# Side-chain changes at a nanobody interface with an archaeal SCP2 domain

A surface that mixes charged and nonpolar groups poses two problems for a binder, which must cover the hydrocarbon while compensating polar groups for the water they lose. The site examined here, on an SCP2 domain-containing protein from a Nitrososphaeria archaeon, was of this kind: a helical face bearing lysine and glutamate lay beside a strand bearing isoleucine and phenylalanine.

Target sequence: MDEKIDSDQQSEPLMLYLKKKIEEYSKRPEIMEKLSGIEASVQVRPVDDKPFFLRVSGGFIEINEGELIDPLVTVIARKNDLKKLIDREADPFVYYFAGKIRVTGRVFEAAELLRILLKEIK

Starting nanobody (VHH): QVQLVESGGGLVQAGDSLRVSCAGSGFPFRFFALGWFRQAPGKEREFVASISARGSTDYADSVRGRFTISRDNAESMMYLQMNSLKPEDTAVYYCAAGLDFGPPYIEEEDFTYWGQGTQVTVSS

The predicted pose of the binder on its target:
């Protein structure tokens, strides 16, 4: 029972976890330079946590609870599976083909942002 | 290493003005939201003012109209101009920073990085 979940990690909303990770990456100027050329929006729908979105424009990253009307892409998965992807403990393609994540929308147009978020640059 | 260093605190008389400053380093300053919080002896730390990466400001009701927050991205500096100071403004003033994910920036949890504080004392 207790081996299943770390209570601190289970209680933290995925949105807040992602904010912390992005902020750590943002201390590296080369990452902020790569983001400055991106215009993208991603809706995230964890099946077991609150939905939130990311909107990137001009190097700025908006992250808030709620839903966008017309996001470029929507990602649907369990909170823990998304967290493993964010932590690079799981392969996005393996998870996609295993049905652990569902990605819909204009994925190619958001690909560079998704690659930055899911893989460390450099 | 992220560093935030406050300066400009001191002892002043009620009704005086004082300007405190915060120097930031170790992060891309222009993308970060910045804030001032304060803690009086025996009290919880409270929000004073904030400024988003794009310049949008917020103020606690107790300082609205008397304090002005500003930032200079070229010099990686944030300022708090404090006018019409009162004894109840006596506190340690803390500079805070976090990546700007969109306003508002009024809670301590909105800010990851904190300075050591500078003492402001307002005597009657």
């Amino acid at each position: 029972m207790d081996e299943k979940i770390d209570s601190d990690q289970q209680s933290e909303p995925l949105m807040l976890y992602l904010k912390k990770k992005i902020e750590e990456y943002s201390k590296r100027p080369e990452i902020m330079e790569k983001l400055s050329g991106i215009e993208a929006s991603v809706q995230v729908r964890p099946v077991d946590d609150k939905p939130f979105f990311l909107r990137v424009s001009g190097g700025f990253i908006e992250i808030n609870e709620g839903e966008l009307i017309d996001p470029l892409v929507t990602v649907i998965a369990r909170k823990n599976d998304l967290k493993k992807l964010i932590d690079r403990e799981a392969d996005p393609f393996v998870y996609y083909f295993a049905g652990k994540i569902r990605v819909t929308g204009r994925v190619f147009e958001a690909a560079e942002l998704l690659r930055i978020l899911l893989k460390e640059i450099k | 290493q992220v560093q935030l260093v406050e300066s400009g605190g001191g002892l002043v008389q009620a009704g005086d003005s004082l300007r405190v400053s915060c120097a930031g380093s170790g992060f891309p300053f222009r993308f970060f939201a910045l804030g001032w919080f304060r803690q009086a002896p025996g009290k919880e730390r409270e929000f004073v003012a904030s400024i988003s990466a794009r310049g949008s400001t917020d103020y606690a009701d107790s300082v609205r109209g008397r304090f002005t927050i500003s930032r200079d991205n070229a010099e990686s500096m944030m300022y708090l101009q404090m006018n019409s100071l009162k004894p109840e403004d006596t506190a340690v003033y803390y500079c805070a920073a976090g990546l700007d994910f969109g306003p508002p920036y009024i809670e301590e949890e909105d800010f990851t990085y904190w300075g050591q504080g500078t003492q402001v004392t307002v005597s009657s």

Residues were numbered sequentially along each chain, without an antibody scheme. All structures were computed, so every effect on binding was a prediction rather than a measurement.

The starting nanobody used all three complementarity-determining regions (CDRs). Its Pro28 and Phe31 (CDR1) lay against target Met32, its Ala53 and Arg54 (CDR2) against target Phe60, and its Leu99 and Phe101 (CDR3) against target Ile22 and nearby residues. A script chose the changes and applied each set to the best design so far, here called the working design.

## Leu99Met/Thr112Ser

Predicted affinity for the target improved after Leu99Met/Thr112Ser. In CDR3, Met99 kept leucine's contacts with target Ile22, Glu23 and Ser26, including a backbone hydrogen bond to Glu23, and also reached Met32 and Ile61. Ser112 preserved threonine's hydrogen bond to target Glu23, while binder Pro28 lost contact with target Lys27. The longer, flexible methionine may have fitted better between helix and strand, although neither change was tested alone. Both were carried forward.

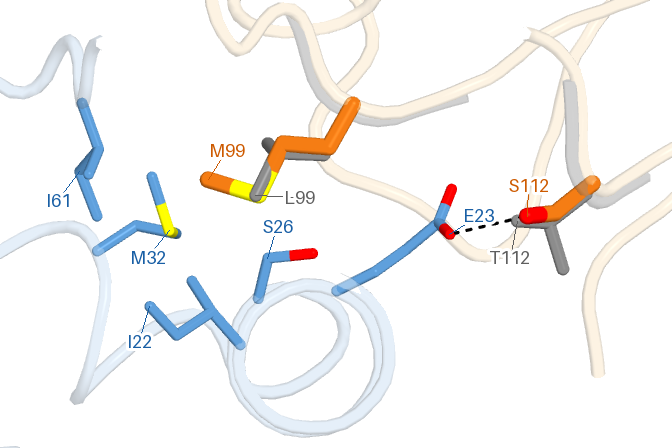
Leu99Met/Thr112Ser, with old side chains in gray, new ones in orange, and target Ile22, Glu23, Ser26, Met32 and Ile61 in blue. Dashes in these pictures mark polar contacts in a single prediction; the text counts only contacts that most of the models share.

## Ala97Gln/Ser112Thr

The Ala97Gln/Ser112Thr variant was predicted to bind far less strongly and was discarded. In CDR3, Ala97 had grazed target Glu23 and Ser112 had hydrogen-bonded to it, but the variant could not be placed reliably. Since threonine had made that bond in the starting design, crowding by glutamine seemed the likelier cause.

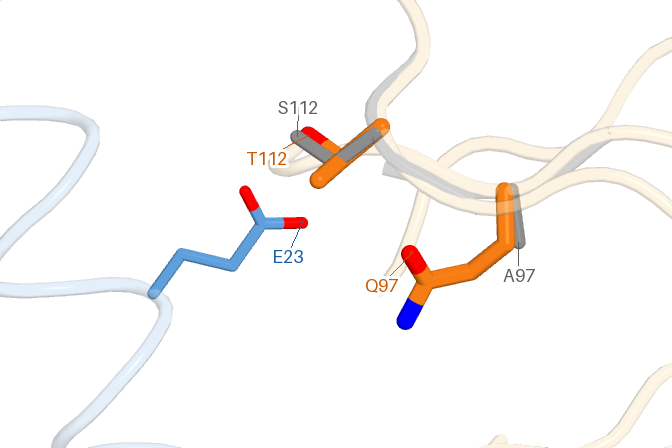
Ala97Gln/Ser112Thr laid onto the working design's pose, beside target Glu23.

## Pro104Ser/Tyr105Met

The main effect of Pro104Ser/Tyr105Met was to weaken the modelled interaction, and the pair was dropped. Neither CDR3 position touched the target consistently, before or after. Elsewhere, binder Phe32 exchanged target Glu23 for Ser26, and binder Pro28 regained target Lys27. These shifts suggested an indirect effect on loop shape but did not explain the loss.

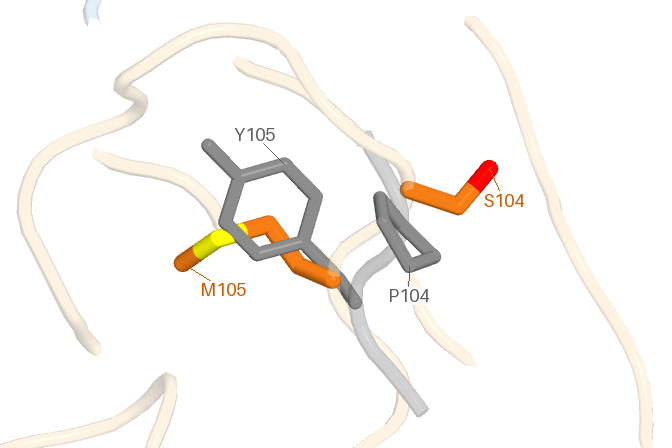
Pro104Ser/Tyr105Met, with no target residue near enough to be drawn.

## Arg30His/Met99Leu

Computed affinity fell sharply after Arg30His/Met99Leu, so the working design stood. Arg30 in CDR1 had only brushed target Phe60, whereas Met99 in CDR3 had spanned the target's helix and strand. No dependable pose emerged. Leucine had been accommodated at the start, which pointed to the histidine or to the combination.

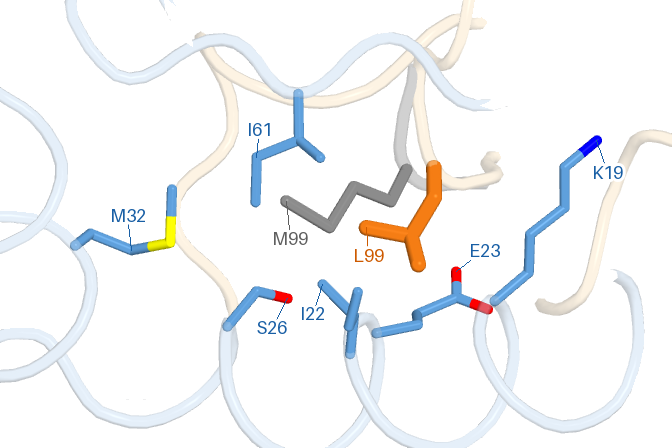
Met99Leu superposed on the earlier pose, among target Lys19, Ile22, Glu23, Ser26, Met32 and Ile61.

## Ala97Ser/Tyr113Arg

The Ala97Ser/Tyr113Arg variant was expected to bind much more weakly and was set aside. In CDR3, Tyr113 had rested against target Glu23, with Ala97 at the margin of the same residue. Arginine can pair with glutamate, yet the variant had no well-defined binding mode. Losing the aromatic ring or adding a hydroxyl may have unsettled the base of the loop.

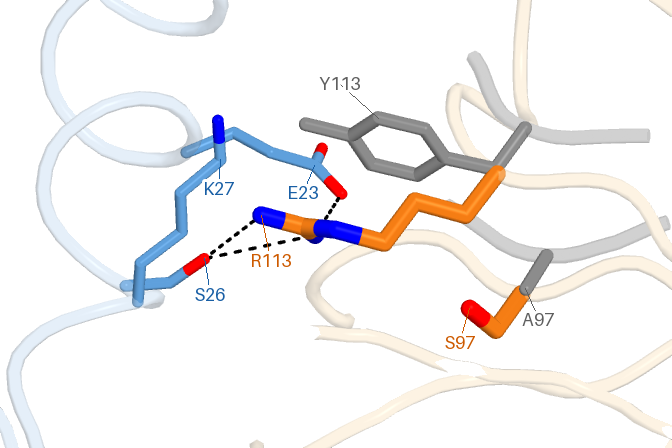
Ala97Ser/Tyr113Arg with target Glu23, Ser26 and Lys27.

## Phe31Leu/Gly102Lys/Pro103Leu/Ser112Trp

Taken together, Phe31Leu/Gly102Lys/Pro103Leu/Ser112Trp greatly weakened the predicted interaction and was not retained. Phe31 in CDR1 had covered target Met32, Gly59 and Phe60. In CDR3, Gly102 and Pro103 had skimmed target Asn64, and Ser112 had bonded to target Glu23. A smaller nonpolar patch, an altered glycine-proline backbone or tryptophan's bulk could each have contributed, and the pose was too uncertain to distinguish them.

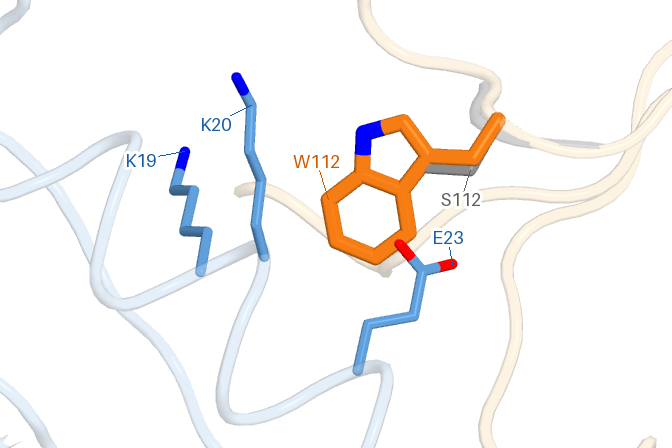
Ser112Trp overlaid on the earlier pose, near target Lys19, Lys20 and Glu23.

## Phe31Arg/Ala97Ser

Modelled affinity was much reduced after Phe31Arg/Ala97Ser, which gave no reliable complex and was rejected. The CDR1 change put a charge where an aromatic ring had met target Met32, Gly59 and Phe60, plausibly a poor match for that nonpolar surface. However, Ala97Ser, near target Glu23, had now appeared in two large losses and could also have been responsible.

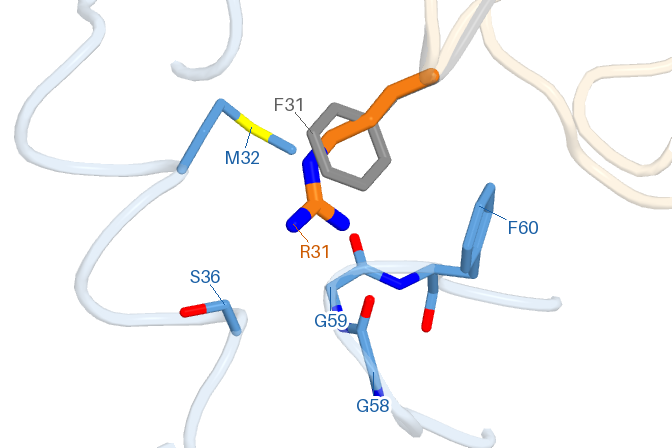
Phe31Arg laid onto the earlier pose, with target Met32, Ser36, Gly58, Gly59 and Phe60.

## Phe32Trp/Tyr105Met

The Phe32Trp/Tyr105Met variant was predicted to bind more strongly and became the working design. In CDR1, Trp32 kept phenylalanine's contact with target Glu23, added packing against Lys27 and formed a hydrogen bond to Ser26. An indole offers both a broader face and an NH donor, which may have suited this partly polar helix. Binder Tyr113 lost its packing against target Glu23, and CDR3 position 105 still made no lasting contact. Tryptophan was thus the more plausible contributor, though it was not isolated.

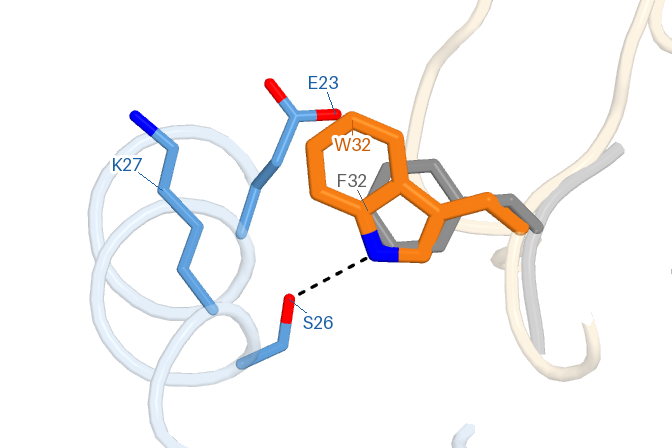
Phe32Trp with target Glu23, Ser26 and Lys27.

## Arg54Tyr/Asp100Val

The consequence of Arg54Tyr/Asp100Val was a far weaker computed interaction, and neither change was kept. Arg54 in CDR2 had lain against target Phe60, while Asp100 in CDR3 had scarcely reached target Ile61. More hydrophobic residues might seem suited to those neighbours, but no convincing pose resulted, and the contacts did not show why.

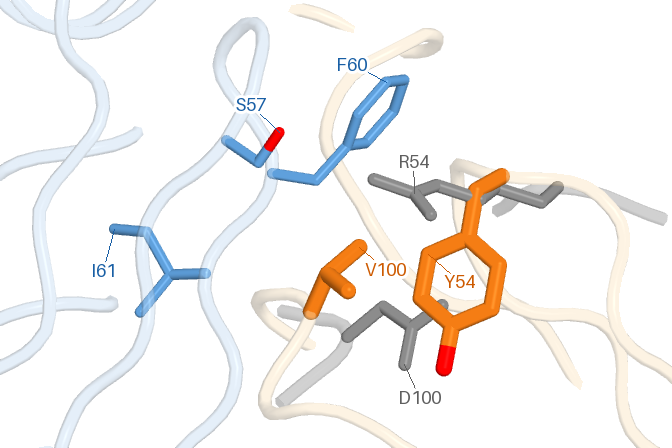
Arg54Tyr/Asp100Val with target Ser57, Phe60 and Ile61.

## Gly26Ala/Gly98Leu/Met99Val/Phe101Trp

Predicted affinity dropped steeply after Gly26Ala/Gly98Leu/Met99Val/Phe101Trp, leaving the working design unchanged. Binder Gly26 (CDR1) and Gly98 (CDR3) had lightly touched target Lys27 and Glu23, respectively. Binder Met99 and Phe101 had both engaged target Ile22 and Ile61, and Phe101 had shared a backbone hydrogen bond with target Ile63. The variant could not be positioned with confidence, perhaps because so much of this central segment changed shape at once.

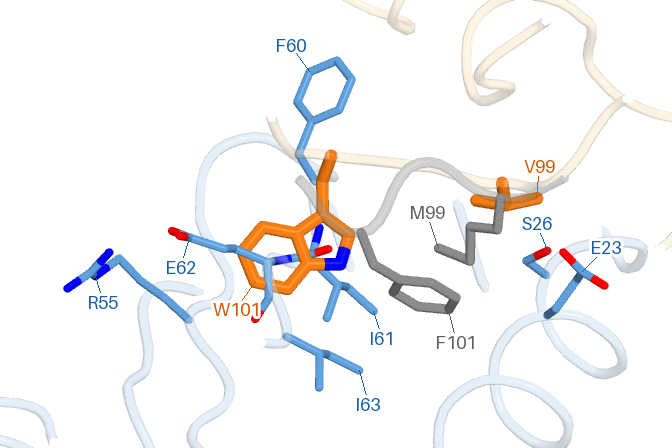
Met99Val/Phe101Trp superposed on the earlier pose, with target residues including Glu23, Ser26, Phe60, Ile61 and Ile63.

## Gly98Tyr/Asp100Trp

The Gly98Tyr/Asp100Trp variant was expected to bind far less strongly and was discarded. These CDR3 positions had made only glancing contacts with target Glu23 and Ile61, respectively. With two large rings flanking binder Met99, no trustworthy pose remained, suggesting that sparse contact had not meant spare room.

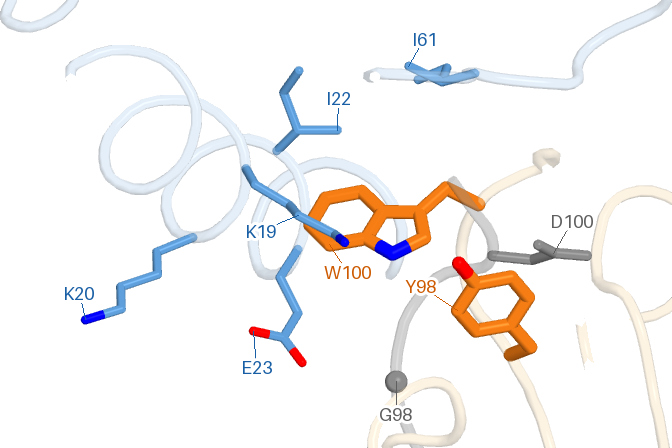
Gly98Tyr/Asp100Trp with target Lys19, Lys20, Ile22, Glu23 and Ile61.

## Trp32Phe/Asp100Met

What mattered about Trp32Phe/Asp100Met was that it severely weakened the modelled interaction, so it was dropped. The CDR1 reversion removed the indole that had engaged target Glu23, Ser26 and Lys27, and the binding mode became uncertain. Because earlier designs had tolerated phenylalanine, replacing the CDR3 aspartate near target Ile61 probably contributed, possibly by disturbing the loop.

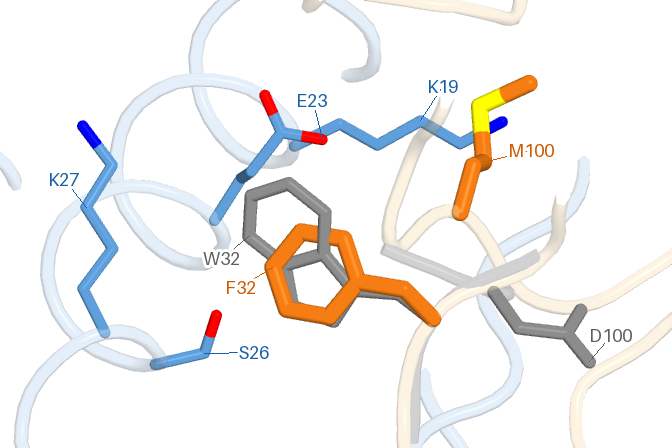
Trp32Phe/Asp100Met overlaid on the earlier pose, near target Lys19, Glu23, Ser26 and Lys27.

## Arg30Asn/Gly98Ser/Pro104Ser/Glu108Pro

Computed affinity rose after Arg30Asn/Gly98Ser/Pro104Ser/Glu108Pro, and all four changes entered the working design. In CDR3, Ser98 turned glycine's marginal contact with target Glu23 into a hydrogen bond, consistent with a small hydroxyl fitting beside the carboxylate. Asn30 in CDR1 only brushed target Phe60, as arginine had, and CDR3 positions 104 and 108 remained without stable contacts. The new bond offered the simplest explanation, although the other changes may have influenced loop conformation.

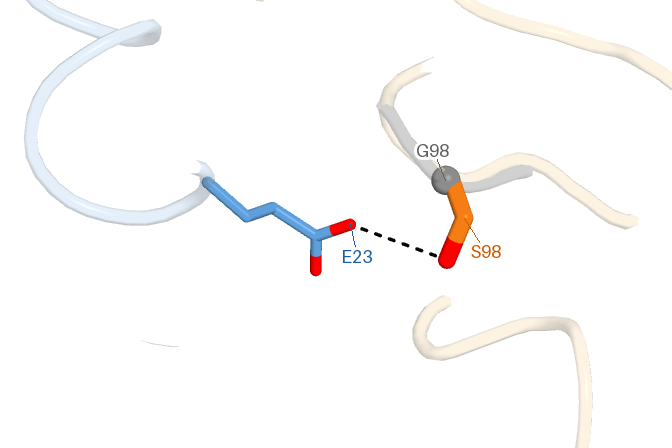
Gly98Ser beside target Glu23.

## Trp32Gln/Arg54Glu

The Trp32Gln/Arg54Glu variant was predicted to bind much more weakly, lacked a reliable pose and was rejected. Glutamine in CDR1 could in principle have bonded to target Ser26, but lacked tryptophan's broad surface for Glu23 and Lys27. In CDR2, glutamate shortened the side chain beside target Phe60 and reversed its charge. Either change could have been costly.

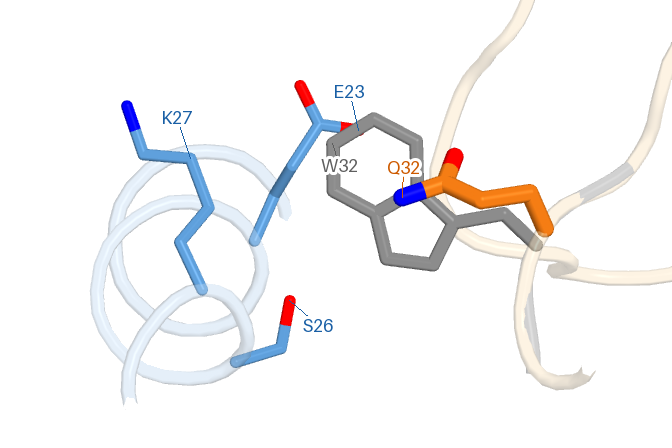
Trp32Gln laid onto the earlier pose, with target Glu23, Ser26 and Lys27.

## Trp32His/Arg54Gly/Ser98Gly/Ser112Thr

The net effect of Trp32His/Arg54Gly/Ser98Gly/Ser112Thr was a far weaker predicted interaction, and the working design stood. The changes shrank the CDR1 ring against the target helix, removed the CDR2 side chain against target Phe60, and altered both CDR3 serines bonded to target Glu23. The complex was no longer well defined, perhaps through accumulated losses across all three loops.

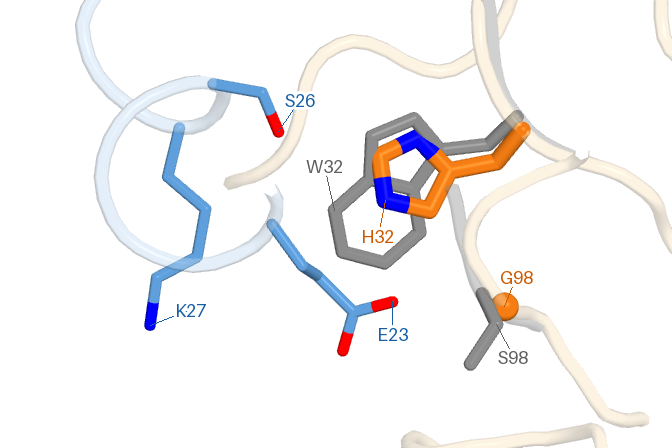
Trp32His/Ser98Gly superposed on the earlier pose, beside target Glu23, Ser26 and Lys27.

## Phe101Trp/Pro103Met

Modelled affinity was greatly reduced after Phe101Trp/Pro103Met, and this CDR3 pair was not kept. Trp101 nevertheless retained phenylalanine's contacts with target Lys19, Ile22, Ile61 and Ile63, including the main-chain hydrogen bond to Ile63. Pro103 had by then settled against target Asn64, whereas Met103 only grazed Lys19, Ile63 and Asn64. Lost proline rigidity or a strained indole fit may have mattered, since the contacts alone hardly explained so large a decline.

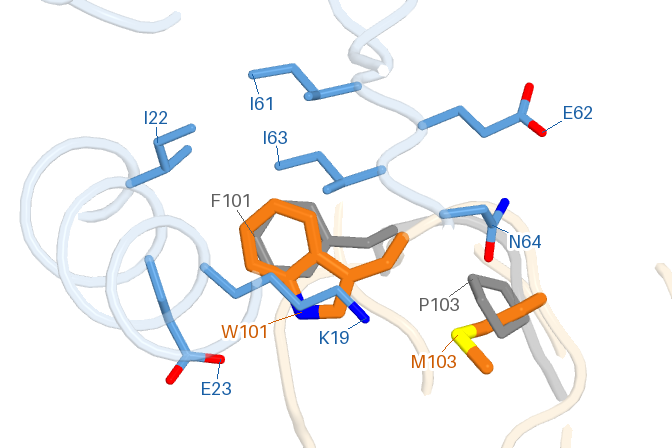
Phe101Trp/Pro103Met with target residues including Lys19, Ile22, Ile61, Ile63 and Asn64.

## Ala53Gly/Arg54Phe

The Ala53Gly/Arg54Phe variant was expected to bind far less strongly and was set aside. Both original CDR2 residues had pressed against target Phe60, and no dependable placement survived their replacement. Glycine removed a methyl group and may have loosened the loop, while phenylalanine lacked arginine's charge and flexible reach.

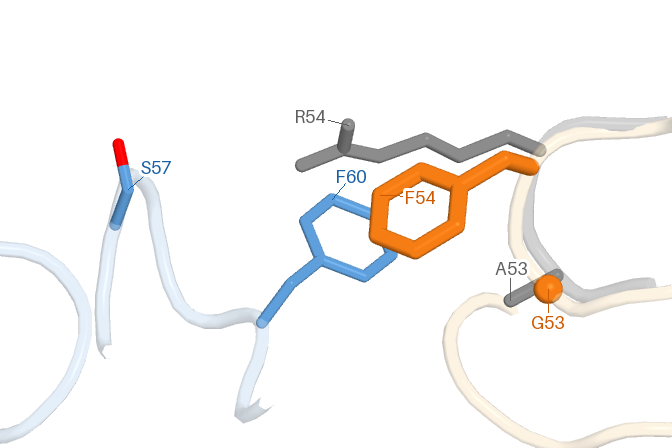
Ala53Gly/Arg54Phe overlaid on the earlier pose, near target Ser57 and Phe60.

## The resulting design and the preferences of the site

The best design overall carried Arg30Asn/Phe32Trp/Gly98Ser/Leu99Met/Pro104Ser/Tyr105Met/Glu108Pro/Thr112Ser. It was predicted to bind far better than the starting nanobody, and its interface was modelled with confidence.

Final sequence: QVQLVESGGGLVQAGDSLRVSCAGSGFPFNFWALGWFRQAPGKEREFVASISARGSTDYADSVRGRFTISRDNAESMMYLQMNSLKPEDTAVYYCAASMDFGPSMIEPEDFSYWGQGTQVTVSS

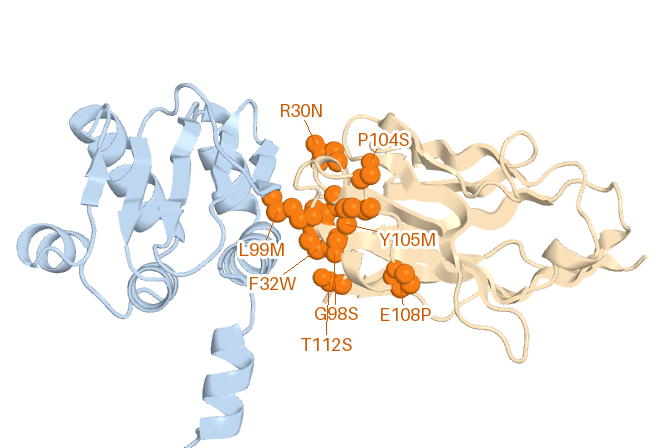
The final complex, with the target in pale blue, the binder in pale orange and side chains that differ from the start as orange spheres.

The predictions favored nonpolar side chains of suitable size over the target's hydrophobic patches. Binder Met99 and Phe101 bridged target Ile22 and Ile61, with Phe101 also bonding to the backbone of target Ile63 and Pro103 resting on target Asn64. Binder Pro28 and Phe31 covered target Met32, while binder Phe31, Ala53 and Arg54 gathered around target Phe60.

Along the target's polar helix, they favored hydrogen-bond donors. Small serines at binder positions 98 and 112 engaged target Glu23, the broad ring of Trp32 combined packing with a bond to target Ser26, and Tyr113 ultimately bonded to target Glu24 and Lys27.

The predictions disfavored variants that placed bulky residues at binder positions 98 or 112, enlarged Phe101, shrank Trp32, or replaced Phe31, Arg54, Ala97, Asp100 or Pro103. Because every change came with others, these remained inferences about individual positions. Overall, the modelled site rewarded preserving the nonpolar fit while adding well-placed donors beside target Glu23 and Ser26.